# Side-chain substitutions in a minibinder against TrbM

A tryptophan stands out on one helix of TrbM, a protein from Paracoccaceae, amid aromatic and charged neighbours. It lay beneath both helices of the 73-residue minibinder studied here. Every structure and binding outcome below came from computation, not experiment.

Target sequence: MKYLYLATAVLALSPAAADAGAIESACQRAGKPVSRALCSCIQSVADRTLSRSDQKLAAKLLRDPDKADEIRASRRNSHKAFWERYRAFGSRAEQTCS

Starting binder: DDDDDDDDDDMNALFRDFLAWMRETKRKIKKAEKALAAGGGSSPATLQRLQFLEFLLEMQTNLFRAFFYYYYN

A model of the two together, with the target as the first chain:
């Protein structure tokens, strides 16, 4: 008898790892090598310091800064607030992951 | 109008602040590179710090181009 399918069902109950964050994905594609453990650490700090839309914007700009069309339509106050959150993210990530 | 002048000053301050942060990051990279070369070339902690700082600088550079390149070109 085949008992193998029972073990497969148990492993499928850990779906949280399937949702790689936008920052983590961009980090793994960075121009210079960054370890997977470091990218994961950076993503966890991003989750505490940046909104979901902040993270999507940052990841898009990491891939191609010329595709910042959403920023072009933004109001100036949105840019300042984003920069303040981004600076806090960078400082926290340096303290936590570096 | 007076309100517009205040906005320009805020953008200039943000620009200078961001440039200062990038310069500091570049200095930290140079320090980490020296530490790696000086005999800690296989130090995992120094390598991790260098990888982090280079990623941070890449993010800073791309944001700078997206936000300030438009205003200066």
């Amino acid at each position: 008898m085949k008992y193998l399918y029972l073990a497969t069902a148990v492993l499928a109950l850990s779906p949280a790892a399937a949702d790689a964050g936008a920052i983590e994905s961009a980090c793994q594609r960075a121009g210079k090598p960054v370890s997977r453990a470091l990218c994961s650490c950076i993503q966890s700090v991003a989750d505490r310091t940046l909104s979901r839309s902040d993270q999507k914007l940052a990841a898009k700009l990491l891939r191609d800064p010329d595709k910042a069309d959403e920023i072009r339509a933004s109001r100036r106050n949105s840019h300042k607030a984003f920069w303040e959150r981004y600076r806090a993210f960078g400082s926290r990530a340096e303290q936590t992951c570096s | 109008d007076d309100d517009d002048d205040d906005d320009d000053d805020d953008m200039n301050a943000l620009f200078r602040d961001f440039l200062a942060w990038m310069r500091e990051t570049k200095r930290k990279i140079k320090k980490a590179e020296k530490a790696l070369a000086a005999g800690g070339g296989s130090s995992p902690a120094t390598l991790q710090r260098l990888q982090f700082l280079e990623f941070l600088l890449e993010m800073q550079t791309n944001l700078f181009r997206a936000f300030f390149y438009y205003y200066y070109n």

A script chose the substitutions. Each variant was built on, and compared with, the template, meaning the best design so far.

## Glu54Asn

Glu54Asn had higher predicted affinity than the starting template and was kept. On the binder's second helix, glutamate had formed a salt bridge with target Lys32, whereas neutral asparagine simply rested against it. Binder Asp17 also lost its bridge to target Arg87, so the contacts did not explain the gain.

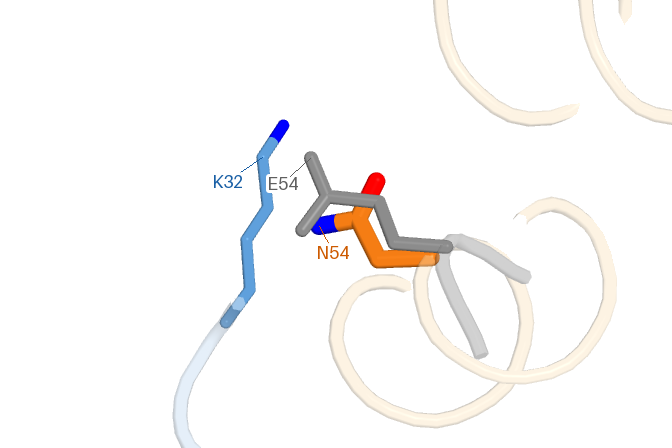
Glu54Asn beside target Lys32, with the old side chain gray, the new one orange and the target blue. These views use one predicted model apiece and draw its polar contacts as dashes; the text counts only contacts that most of the models share.

## Asp7Glu, Leu14Tyr, Gln51Ile and Leu63Val

After Asp7Glu, Leu14Tyr, Gln51Ile and Leu63Val, the binder was predicted to hold on more tightly, and all four were carried forward.

On the first helix, the longer Glu7 reached target Arg76 to form a salt bridge. Tyr14 kept leucine's contacts with target Lys80 and Trp83 and added a hydrogen bond to Glu84. On the second helix, Ile51 traded a hydrogen bond to the backbone of target Ser35 for nonpolar contact with Val34. The smaller Val63 stayed on target Tyr86 but withdrew from Ala58 and Leu61. This variant alone could not show which substitution helped.

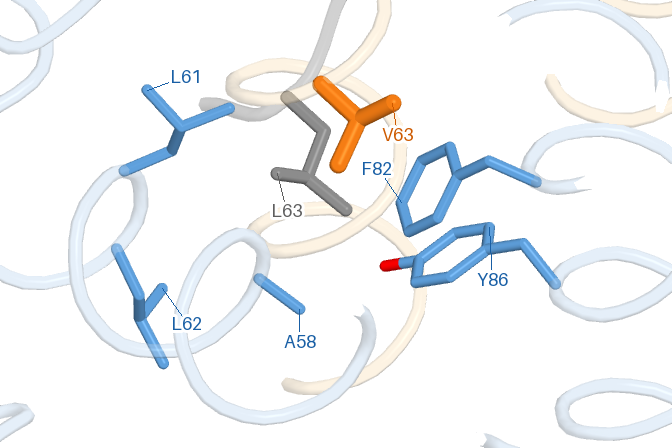
Leu63Val among target Ala58, Leu61, Leu62, Phe82 and Tyr86.

## Ile51Gln

Modelled binding after Ile51Gln was greatly reduced, so isoleucine stayed. Glutamine recovered the hydrogen bond to target Ser35 but gave up Val34. This reversal isolated one of the preceding substitutions and suggested that covering this target loop with a nonpolar group was worth more than a hydrogen bond that water could also supply.

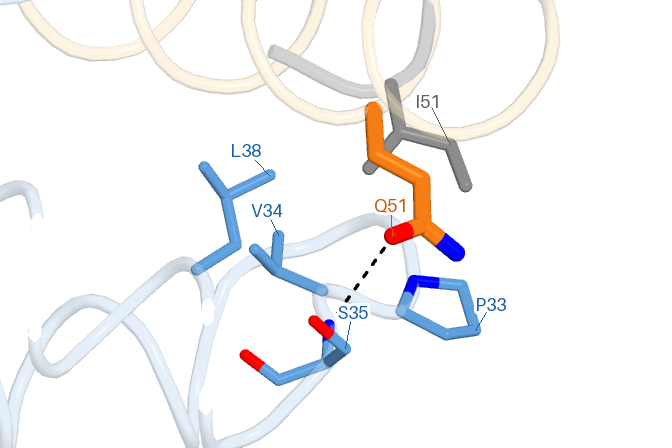
Ile51Gln near target Pro33, Val34, Ser35 and Leu38.

## Trp21Asn

When Trp21Asn was applied, predicted binding fell sharply, and the template stood. The first-helix tryptophan had spread across target Tyr86, Arg87 and Gly90, while asparagine only grazed Arg87. Glycine leaves an open patch on a helix, which a broad ring probably covered far better than a short amide.

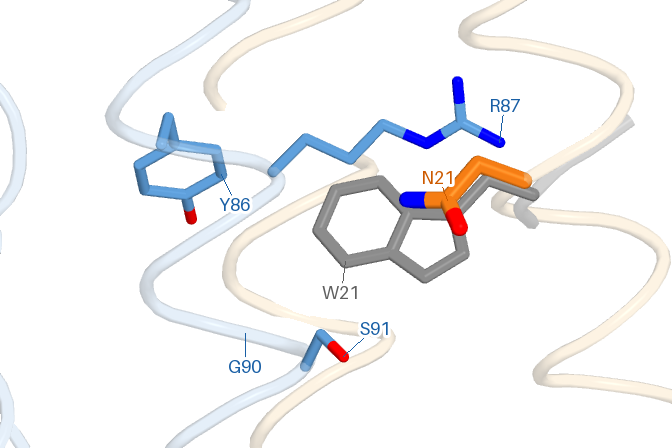
Trp21Asn opposite target Tyr86, Arg87, Gly90 and Ser91.

## Phe18Arg and Leu56Ile

Against the template, Phe18Arg with Leu56Ile was predicted to bind far worse and was dropped. First-helix Phe18 had touched target Trp83 and Tyr86, but arginine kept only Trp83. Binder position 56 made marginal contact either way. Placing a charge among aromatic rings was a plausible cause, although neither substitution was tested alone.

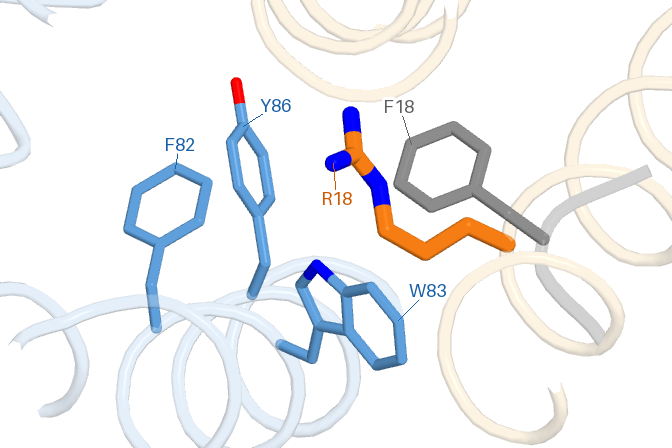
Phe18Arg beside target Phe82, Trp83 and Tyr86.

## Gln60Phe and Phe67Tyr

The variant with Gln60Phe and Phe67Tyr had much lower computed affinity and was discarded. On the second helix, Gln60 had hardly reached target Tyr86, whereas Phe60 lay against Trp83, Tyr86, Phe89 and Gly90. Tyr67 gained a hydrogen bond to target His79 but left Ile71. The binder also shifted and lost salt bridges to target Arg76 and Lys80, so the added bulk may have disturbed the wider fit.

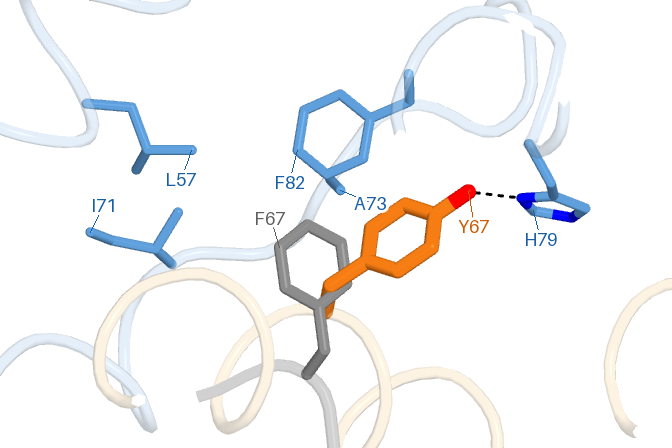
Phe67Tyr among target Leu57, Ile71, Ala73, His79 and Phe82.

## Asp10Glu and Arg65Tyr

After Asp10Glu and Arg65Tyr, the modelled grip was much looser, and neither was kept. Binder position 10 preserved its salt bridge to target Lys80. On the second helix, Arg65 had brushed target Pro65, but tyrosine found no lasting partner. Elsewhere, binder Asp8 lost its bridge to target Arg76, and binder Tyr70 left target Ile71 and His79. These indirect losses may have mattered.

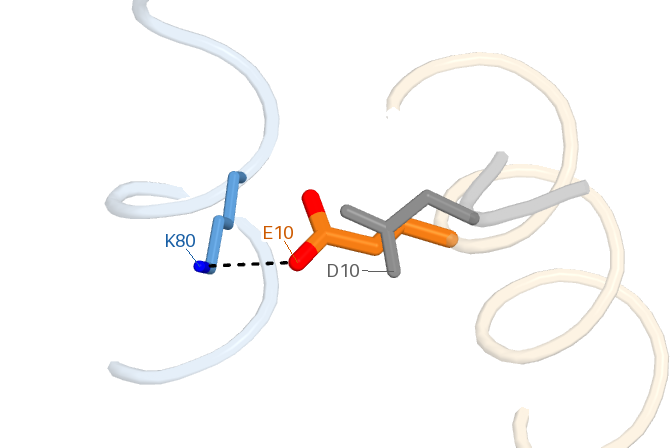
Asp10Glu beside target Lys80.

## Glu58Lys and Asn62Ser

Predicted binding after Glu58Lys and Asn62Ser was improved, and this second-helix pair joined the template. Lys58 made less contact with target Leu62 than glutamate had. Ser62 still sat against target Leu61 and Leu62, without asparagine's hydrogen bond to the Leu61 backbone. Binder Ile51 gained contact with target Pro33, but the local changes offered no clear explanation.

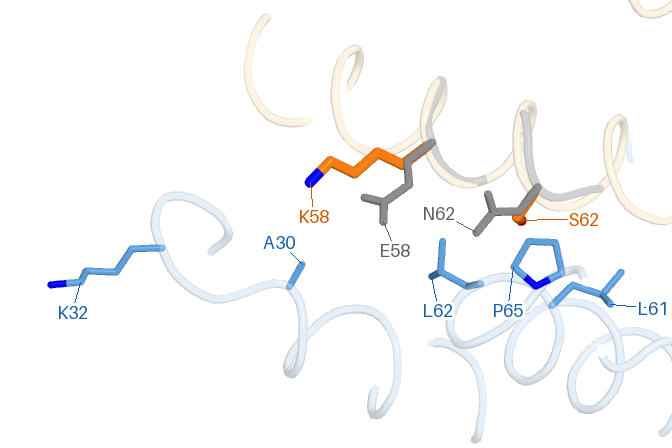
Asn62Ser and Glu58Lys near target Ala30, Lys32, Leu61, Leu62 and Pro65.

## Ser62Phe

With Ser62Phe applied, computed binding dropped steeply, so serine remained. The ring kept serine's contacts with target Leu61 and Leu62 and added Pro65, but binder Asp8 and Met11 lost contacts around target Arg76 and Lys80. A large group here perhaps changed how the first helix was seated.

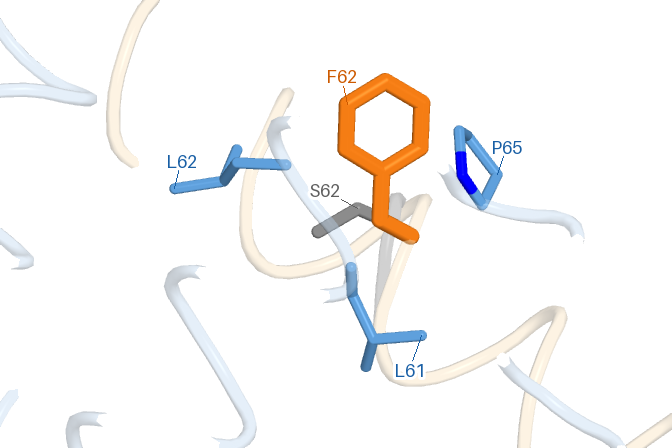
Ser62Phe against target Leu61, Leu62 and Pro65.

## Glu7Asp

Glu7Asp was predicted to bind about as well as the template, which was retained. In this template, Glu7 only skimmed target Arg76, and aspartate did likewise. The salt bridge seen earlier at this position was therefore probably dispensable.

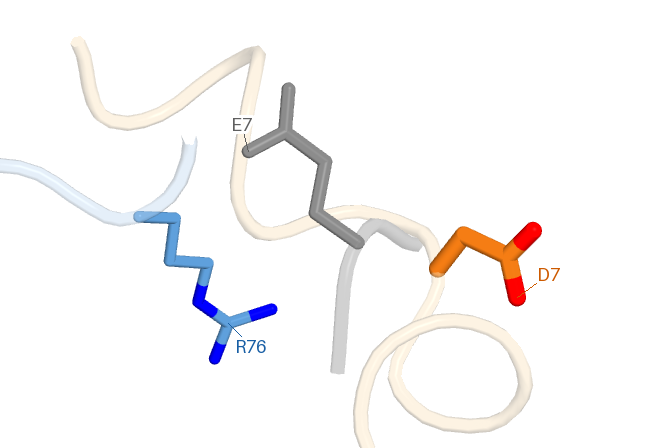
Glu7Asp near target Arg76.

## Ile51Gln and Tyr70Ala

Ile51Gln with Tyr70Ala had lower predicted affinity and was set aside. This time Gln51 stayed against target Pro33 and Val34 and hydrogen-bonded to the Pro33 backbone. Near the end of the second helix, Tyr70 had covered target Ile71, Arg72 and His79. Alanine touched target Ala68 and Ile71 and made a backbone hydrogen bond with Arg72. The loss was milder than for Ile51Gln alone, possibly because the binder's tail formed new backbone bonds, though the template had also changed.

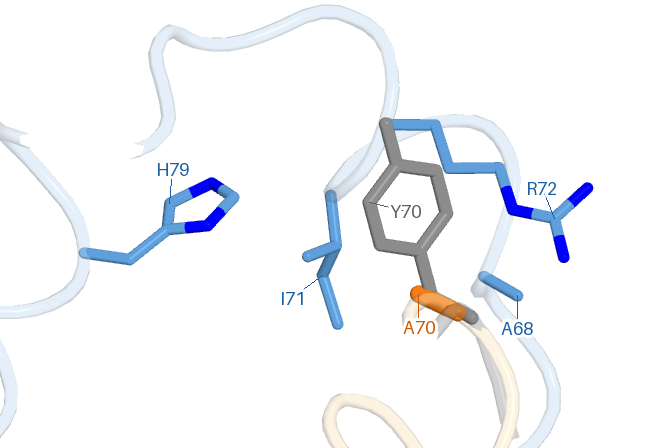
Tyr70Ala beside target Ala68, Ile71, Arg72 and His79.

## Tyr14Phe, Gln48Ala, Lys58Glu and Phe67Met

After Tyr14Phe, Gln48Ala, Lys58Glu and Phe67Met, the binder was expected to hold on far more loosely, and none was adopted. Phe14 lost target Lys80 and, lacking a hydroxyl, the hydrogen bond to Glu84. Ala48 gave up the bond to the backbone of target Cys97, while Glu58 regained contact with target Leu62. Met67 kept target Ile71 and His79 but lost Leu57, Phe82 and Trp83. Any of these changes could have contributed.

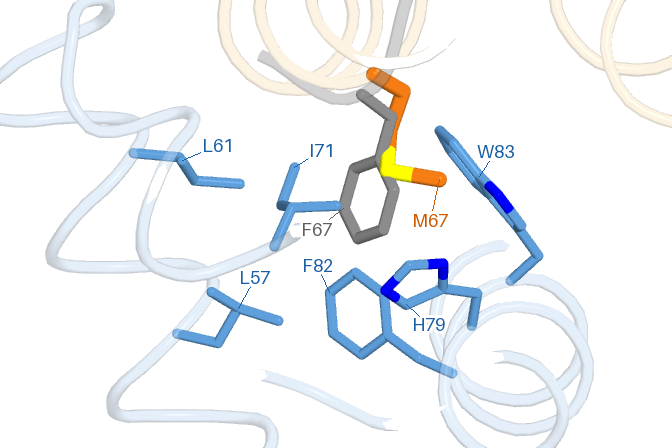
Phe67Met among target Leu57, Ile71, His79, Phe82 and Trp83.

## Phe67Tyr

Modelled binding after Phe67Tyr alone was greatly reduced, and phenylalanine stayed. Tyrosine still met target Ile71, His79, Phe82 and Trp83 but lost Leu57, and binder Met11 came away from the target. A hydroxyl is costly to bury, and this largely nonpolar pocket probably accommodated it poorly.

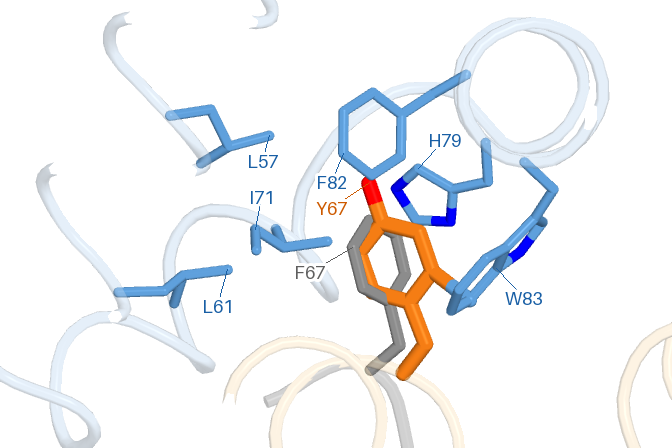
Phe67Tyr with target Leu57, Leu61, Ile71, His79, Phe82 and Trp83.

## Phe67Leu

When Phe67Leu was applied, predicted binding went far down, leaving the template in place. Like methionine, leucine reached target Ile71 and His79 but not Leu57, Phe82 or Trp83. Being hydrophobic was apparently insufficient without the reach and flat shape of the ring.

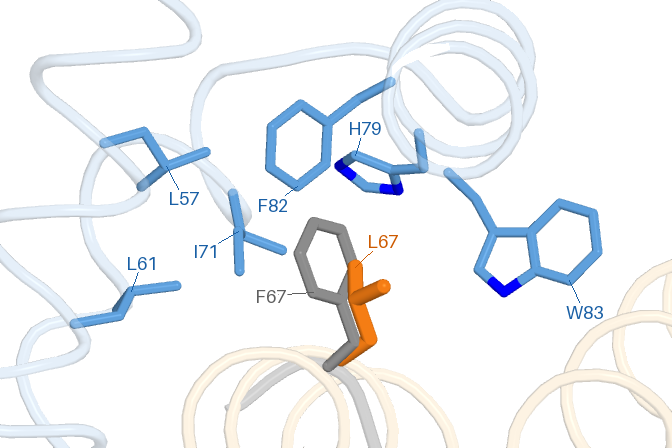
Phe67Leu among target Leu57, Ile71, His79, Phe82 and Trp83.

## Asp10Glu and Tyr69Asn

Asp10Glu with Tyr69Asn was computed to bind about as well as the template and was not taken forward. Either acid at binder position 10 paired with target Lys80. On the second helix, Tyr69 had no stable contact, and asparagine scarcely reached target Asp66. This tolerance pointed to Arg65Tyr as the likelier cause of the earlier loss involving Asp10Glu.

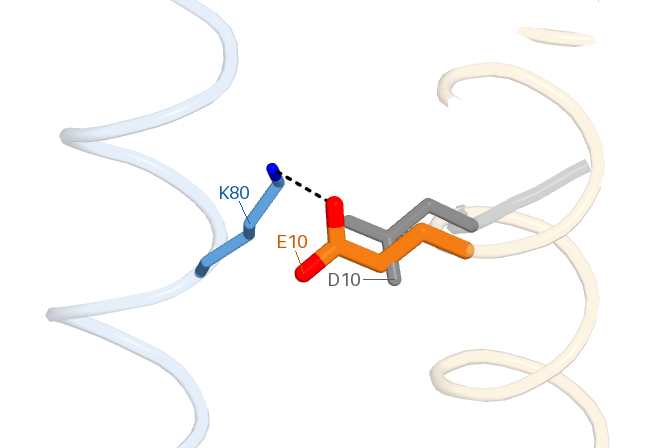
Asp10Glu next to target Lys80.

## Phe67Tyr and Tyr70Ala

The variant with Phe67Tyr and Tyr70Ala had lower predicted affinity and was not kept. Tyr67 again lost target Leu57. Ala70 left target His79, stayed on Ile71 and made a backbone hydrogen bond with Arg72. The penalty was smaller than for Phe67Tyr alone, so trimming the nearby side chain may have made room for the hydroxyl.

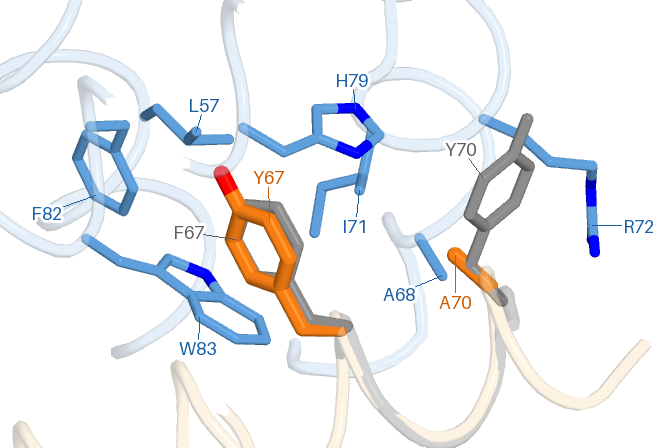
Phe67Tyr and Tyr70Ala near target Leu57, Ile71, Arg72, His79 and Phe82.

## Tyr14Trp

After Tyr14Trp, the binder was predicted to hold on more loosely, and tyrosine was retained. Tryptophan lay against target Lys80, Trp83 and Glu84 but lacked tyrosine's hydrogen bond to Glu84, and binder Met11 lost target Lys80. A well-placed hydroxyl seemed more useful here than a larger ring.

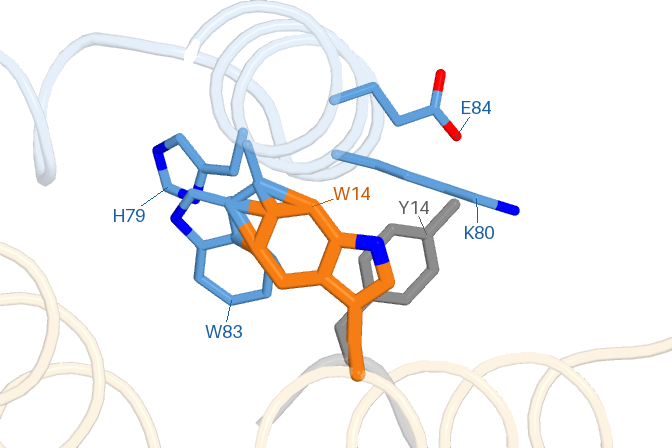
Tyr14Trp beside target His79, Lys80, Trp83 and Glu84.

## The final design and what TrbM favors

The best design carried Asp7Glu, Leu14Tyr, Gln51Ile, Glu54Asn, Glu58Lys, Asn62Ser and Leu63Val. It was predicted to bind far better than the starting binder, with a confidently modelled interface.

Final binder: DDDDDDEDDDMNAYFRDFLAWMRETKRKIKKAEKALAAGGGSSPATLQRLIFLNFLLKMQTSVFRAFFYYYYN

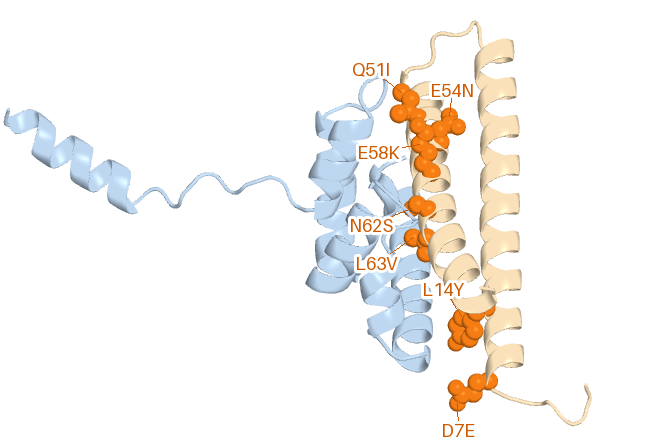
The final complex, with the target pale blue, the binder pale orange and side chains that differ from the start as orange spheres.

The predictions favored a closely fitted nonpolar core. Single substitutions gave the clearest support to binder Phe67 in the pocket beside target Phe82 and Trp83, binder Trp21 over target Gly90, and binder Ile51 on the target's Pro33 and Val34 loop. Binder Phe18 probably contributed too. Binder Met11, Phe52, Phe55 and Met59 made broad contacts but were never varied.

Around that core, the predictions favored a tyrosine at binder position 14, bonded to target Glu84, and a small residue at position 62. Binder Asp8 and Asp10 paired with target Arg76 and Lys80, and binder Lys28 and Arg49 with target Glu94. Acid length at binder positions 7 and 10 seemed to matter little.

The changes to avoid, according to the predictions, were a polar amide at binder position 21 or 51, a hydroxyl or a nonaromatic side chain at 67, and extra bulk at 14, 62 or possibly 60. A new contact or hydrogen bond was not enough to raise predicted affinity when the surrounding fit suffered.